User: The target is flagellar assembly protein H from Pelotomaculum sp. PtaU1.Bin035: MIEKAKRDEVSALAGARAEGKAEGKAEGRAEGKAEGRQEAICMYLRARFGDASQGLQQQIGEISKLEALDKIINKIYTANSLEEARAVIDGATK

The starting antibody Fv, numbered sequentially along each chain, is: VH: QVQLQQSGPELVRPGASVKMSCKASGYDVTDYNMHWVKQRPGQALEWIGMIKTITGKATLNQKFRGKATLNVDKSSNTAYMQLSSLTSEDSAVYYCARFQSGLDYWGQGTTLTVSS VL: DIQMTQSPASLSASVGETVTITCRASENINDALTWYQQKQGKSPQLLVYNADNLEEGVPSRFSGSGSGTQFSLKINSLQPEDFGGYFCQHHLSFISTFGGGTKLEVK

Where does it sit?

Advisor: Every structure and binding outcome here is computed rather than measured. The site is mostly helical. The heavy chain meets target E31, T93 and the stretch from G61 to K65, with heavy-chain N33, H35 and F99 gathered around target E62. The light chain covers target D51, Q54, Q59, R86, D90 and K94.

User: Light-chain F94, in CDR-L3, grazes target Q58. Might F94→Y be expected to bind more poorly?

Advisor: No, predicted binding is similar, so the starting design stays. Y94 makes a backbone hydrogen bond to Q58, but the added hydroxyl apparently offers little.

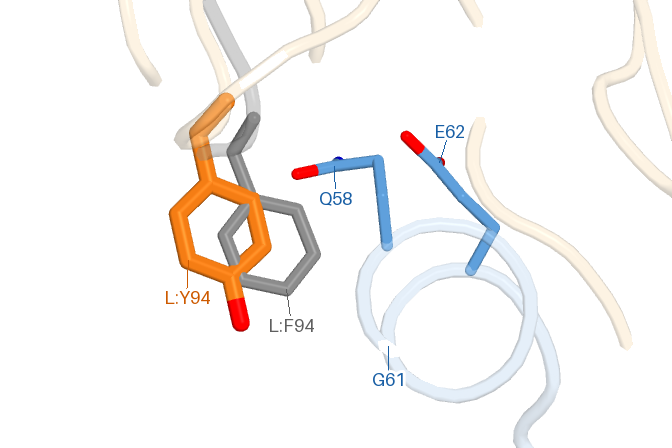
Light-chain F94→Y near target Q58, G61 and E62, with the old side chain gray, the new one orange and target residues blue. These views use one predicted model apiece and draw its polar contacts as dashes; the description keeps to bonds found in a majority of the models.

User: Heavy-chain H35, in CDR-H1, hydrogen-bonds to target E62, and F99, in CDR-H3, rests against it. How does binding shift, if at all, with H35→T + F99→Y?

Advisor: It shifts sharply downward in the prediction, and the candidate cannot be placed reliably. Threonine may be too short to reach E62, or the tyrosine hydroxyl may crowd it.

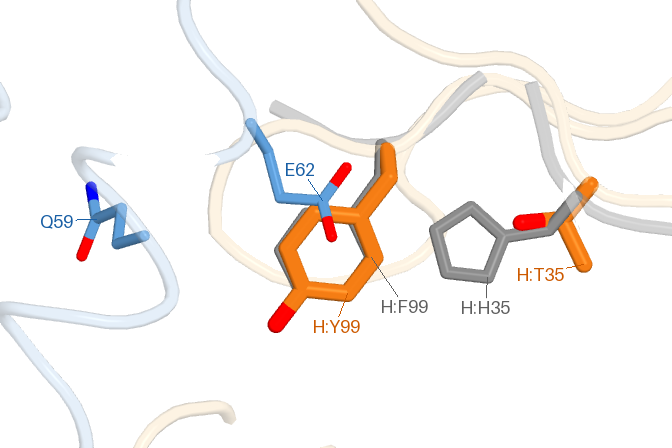
Heavy-chain H35→T + F99→Y with target Q59 and E62.

User: Heavy-chain D31, in CDR-H1, pairs backbone to backbone with target S64 and K65. Light-chain N50, in CDR-L2, hydrogen-bonds to target Q59. Evaluate D31→T + N50→R: better, worse or equivalent?

Advisor: A far worse predicted binder, with no trustworthy binding geometry. A long, positive arginine may fit badly near target R86, though the threonine could also be responsible.

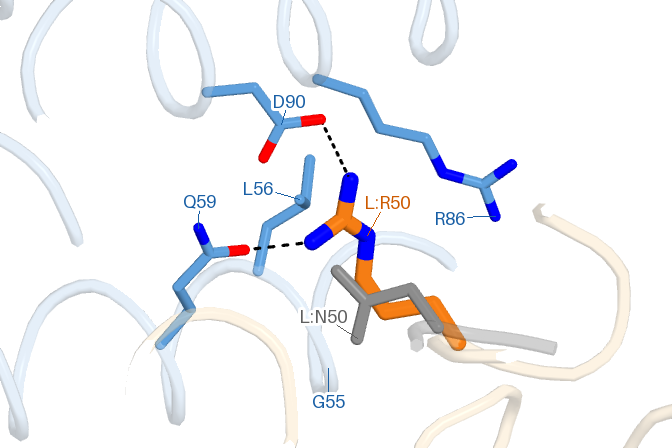
Light-chain N50→R among target G55, L56, Q59, R86 and D90.

User: Heavy-chain Q100, in CDR-H3, lies against target T93. Report the expected outcome of Q100→E + light-chain N50→G, which removes the side chain bonded to target Q59.

Advisor: Likely improved, and this becomes the best design so far. E100 forms a salt bridge with target K94, a hydrogen bond to T93 and a backbone hydrogen bond to Q59. G50 only brushes target R86. The charge pairing and the extra room may both help.

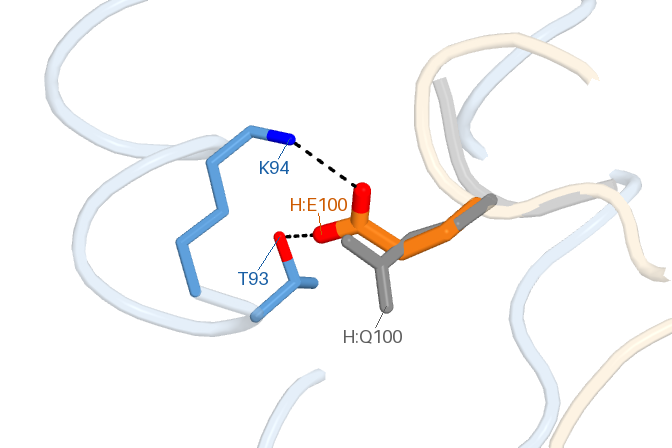
Heavy-chain Q100→E beside target T93 and K94.

User: Heavy-chain I54, in CDR-H2, nestles against target A30, E31 and S64, while heavy-chain F99 still leans on target E62. Which binds more tightly, I54→W + F99→L or the best design so far?

Advisor: The best design so far, by a wide predicted margin. The candidate's placement is uncertain. Tryptophan may be too bulky, or leucine a poor substitute for the flat ring against E62.

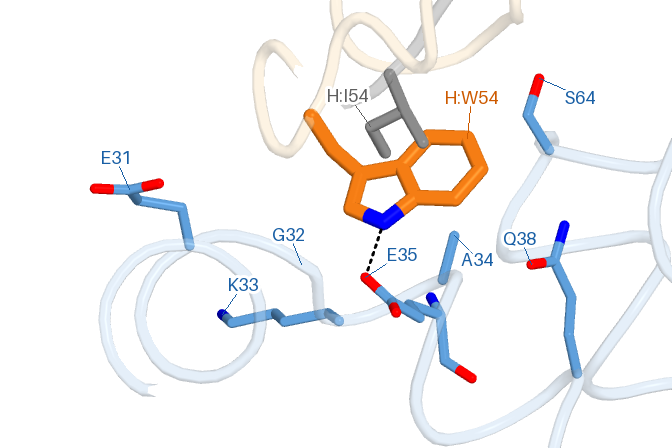
Heavy-chain I54→W near target E31, A34, E35, Q38 and S64.

User: Light-chain A32, in CDR-L1, makes faint contact with target G55. Does A32→Y reduce affinity?

Advisor: Yes, predicted affinity falls steeply. Y32 presses against target G55, L56 and R86 and hydrogen-bonds to the L56 backbone. However, heavy-chain E100 loses its bond to target Q59, and light-chain N30 its bond to target D51. The ring probably wedges the surfaces out of alignment.

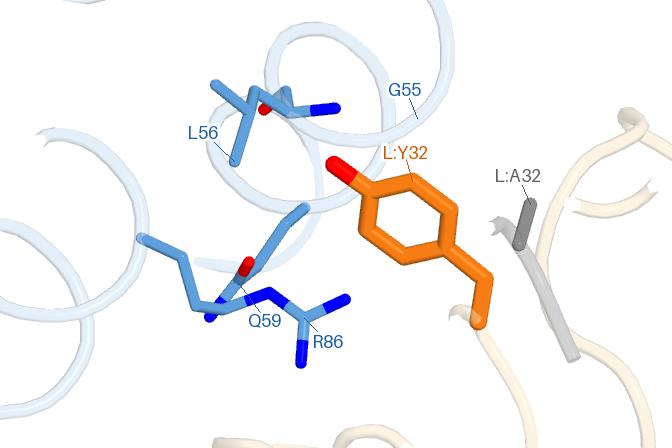
Light-chain A32→Y against target G55, L56, Q59 and R86.

User: Light-chain D52, in CDR-L2, initially paired with target R86 but now has no stable contact. Might D52→N be expected to bind more poorly?

Advisor: No, it is predicted to bind better and becomes the best design so far. N52 has no stable contact either, and heavy-chain E100 loses its hydrogen bond to target T93, so the contacts don't explain the gain. Shedding a negative charge near an acidic surface is one possibility.

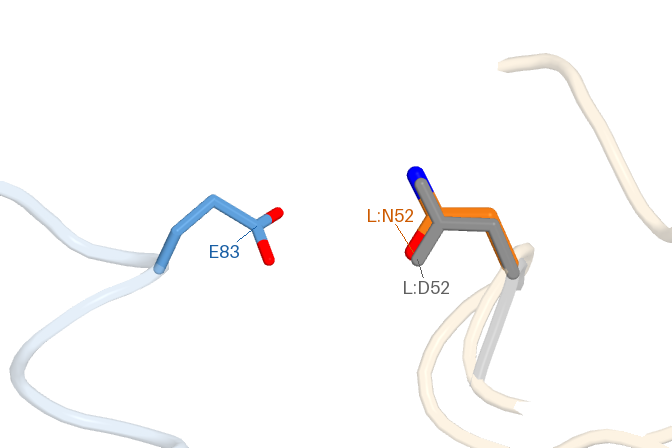
Light-chain D52→N with target E83.

User: With N52 in place, light-chain A32 still just reaches target G55. How does binding shift with A32→Y now?

Advisor: Far downward again, as modelled. Tyrosine makes the same contacts, and the same neighboring bonds to target Q59 and D51 disappear. Its new contacts seem to cost more than they return.

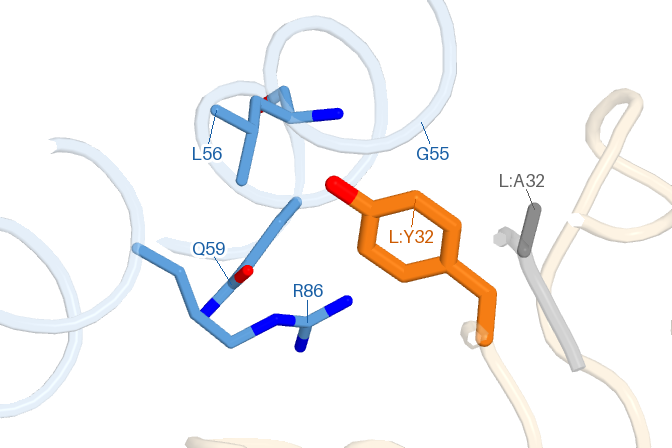
Light-chain A32→Y in the N52 design, with target G55, L56, Q59 and R86.

User: Light-chain framework residue Y49 hydrogen-bonds to target D90 and lies against D90 and K94. Light-chain H91, in CDR-L3, skims target Q58. Evaluate Y49→R + H91→T.

Advisor: A worse predicted binder. R49 forms a salt bridge with D90, and T91 lightly touches target G55 and Q58. The ring's packing is gone, as are the bonds from heavy-chain E100 to target Q59 and heavy-chain S101 to K94. Arginine may sit poorly between positive R86 and K94, though T91 could contribute.

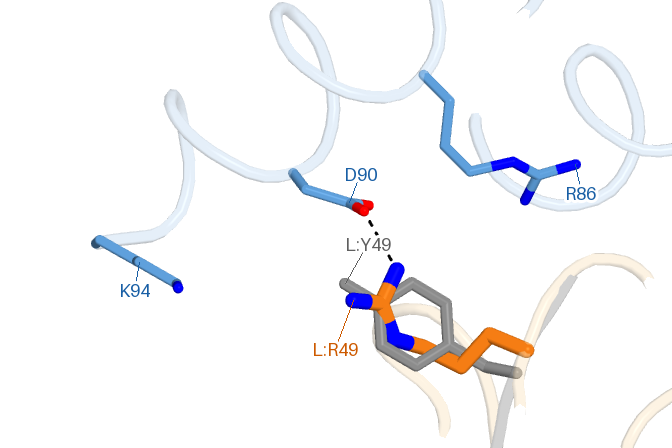
Light-chain Y49→R beside target R86, D90 and K94.

User: Heavy-chain S101, in CDR-H3, hydrogen-bonds to target K94. Report the expected outcome of S101→R.

Advisor: Likely comparable, so it is not kept. R101 grazes target Q59 and D90. K94 loses its salt bridges to heavy-chain E100 and light-chain E55, while E100 regains its bond to target T93. The K94 contacts may matter less than they appear to.

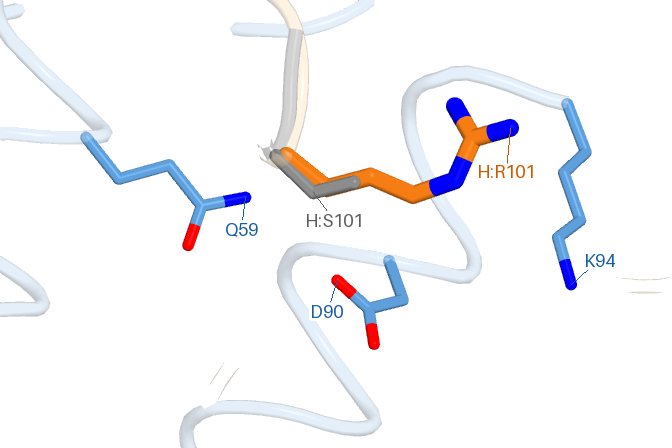
Heavy-chain S101→R near target Q59, D90 and K94.

User: Heavy-chain T55, in CDR-H2, touches target E31. Heavy-chain E100 contacts target Q59 and T93 and pairs with K94. Which binds more tightly, T55→L + E100→K or the best design so far?

Advisor: Neither; the predictions look equivalent. L55 extends its packing to target E35, and K100 hydrogen-bonds to the T93 backbone, while the K94 salt bridges vanish. Either gains offset losses or the charge at position 100 is not decisive.

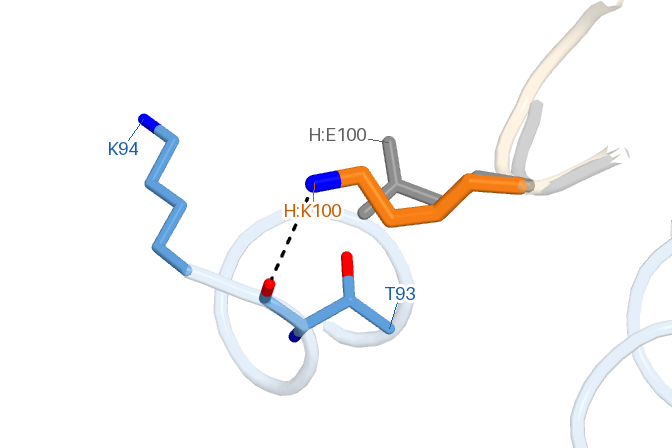
Heavy-chain E100→K with target T93 and K94.

User: Light-chain N30, in CDR-L1, hydrogen-bonds to the target D51 backbone and touches A52. Light-chain F94 still grazes target Q58. Does N30→Y + F94→Y reduce affinity?

Advisor: No, predicted affinity increases, making this the best design so far. Y30 lies across target D51, A52 and Q54, Y94 remains marginal, and heavy-chain E100 recovers its bond to target T93. F94→Y alone was neutral in the starting design, so Y30's broad packing is the likelier cause.

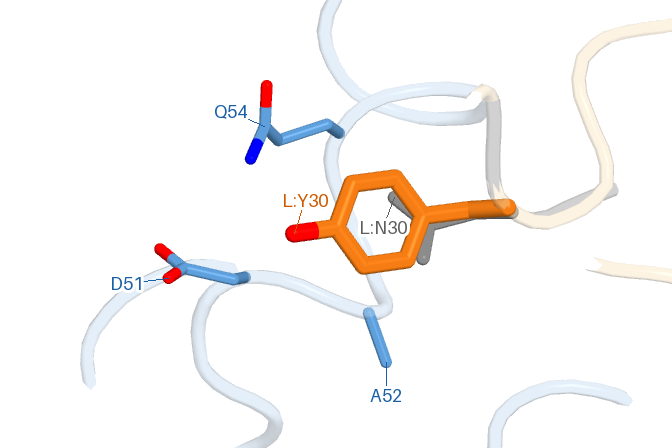
Light-chain N30→Y over target D51, A52 and Q54.

User: Might light-chain Y30→L, replacing that ring over target D51, A52 and Q54, be expected to bind more poorly?

Advisor: Yes, poorer binding is expected, so Y30 stays. Leucine keeps A52 and Q54 but loses D51. This suggests the patch needs tyrosine's reach and flat face, beyond simple hydrophobicity.

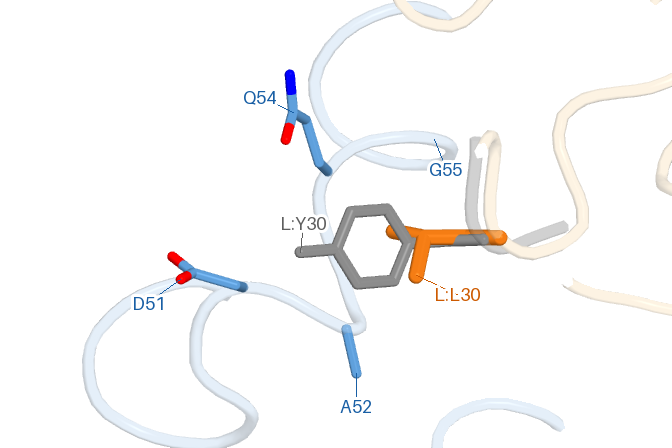
Light-chain Y30→L near target D51, A52, Q54 and G55.

User: Light-chain S93, in CDR-L3, has only glancing contact with target Q58. How does binding shift with S93→N?

Advisor: It doesn't shift appreciably in the prediction. N93 brushes target Q54 and Q58, probably too loosely to matter.

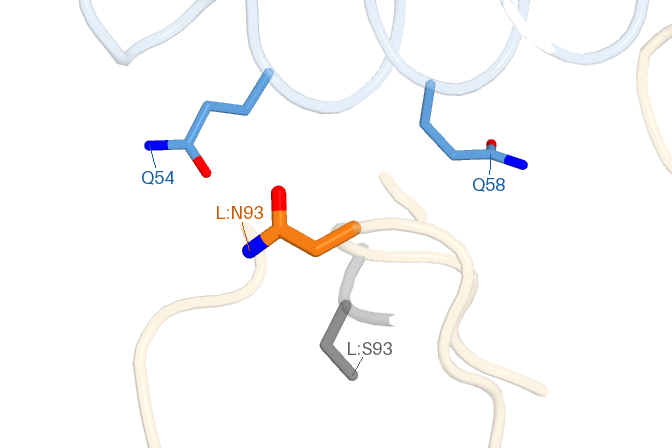
Light-chain S93→N beside target Q54 and Q58.

User: Heavy-chain D31 holds target S64 and K65 through its backbone and rests on K65. Light-chain S93 still skims target Q58. Evaluate D31→W + S93→T.

Advisor: Predicted to be equivalent, so neither is kept. Both retain the old contacts. Backbone hydrogen bonds need no particular side chain, which may be why tryptophan is tolerated. That hints, without proving it, that arginine was the problem in D31→T + N50→R.

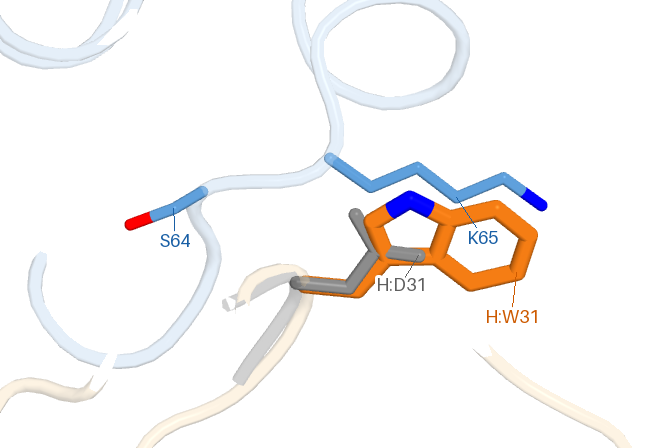
Heavy-chain D31→W with target S64 and K65.

User: Heavy-chain H35 hydrogen-bonds to target E62, and heavy-chain E100 engages target Q59, T93 and K94. Report the expected outcome of H35→F + E100→Q.

Advisor: Likely impaired. F35 makes no lasting contact, and Q100 keeps only T93. Light-chain H91 picks up a bond to E62, but heavy-chain N33 loses its backbone bond there. Since the candidate carrying K100 held steady, disturbing E62 is the stronger suspect, although neither mutation is isolated.

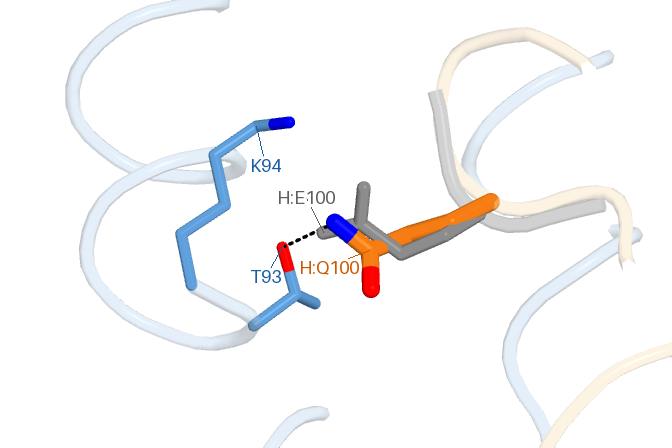
Heavy-chain E100→Q near target T93 and K94.

User: Which design is best overall?

Advisor: The one carrying heavy-chain Q100→E and light-chain N30→Y + N50→G + D52→N + F94→Y. It is predicted to bind far better than the start, with a confidently modelled interface: VH: QVQLQQSGPELVRPGASVKMSCKASGYDVTDYNMHWVKQRPGQALEWIGMIKTITGKATLNQKFRGKATLNVDKSSNTAYMQLSSLTSEDSAVYYCARFESGLDYWGQGTTLTVSS VL: DIQMTQSPASLSASVGETVTITCRASENIYDALTWYQQKQGKSPQLLVYGANNLEEGVPSRFSGSGSGTQFSLKINSLQPEDFGGYFCQHHLSYISTFGGGTKLEVK

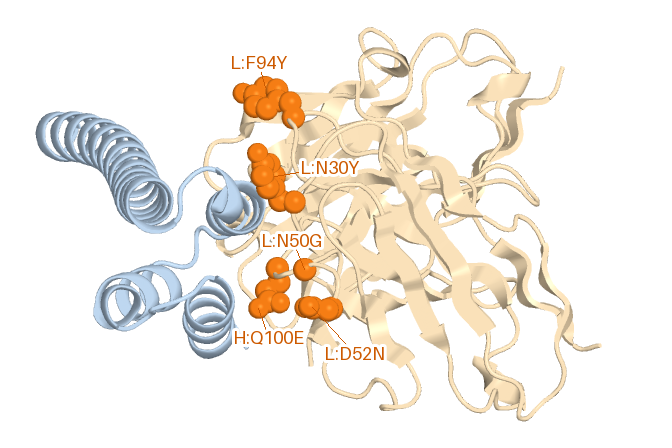
The final complex, with the target pale blue, the binder pale orange and side chains that differ from the start as orange spheres.

User: What does this target want from a binder?

Advisor: The predictions favor keeping polar heavy-chain N33 and H35 and aromatic F99 around target E62. Every candidate changing H35 or F99 fares worse, though always alongside another mutation. Heavy-chain position 31 supplies backbone bonds to target S64 and K65 and can accept a large side chain.

On the light chain, they favor tyrosine at 30 over target D51, A52 and Q54, tyrosine at 49 against target D90, a small residue at 32 and neutral asparagine at 52. Light-chain G50 and heavy-chain E100 help as a pair, although the salt bridge to target K94 seems dispensable. Light-chain 93 and 94 tolerate conservative swaps.

Above all, the predictions argue against bulk at light-chain 32. With less certainty, they disfavor arginine at light-chain 49 or 50 and tryptophan at heavy-chain 54.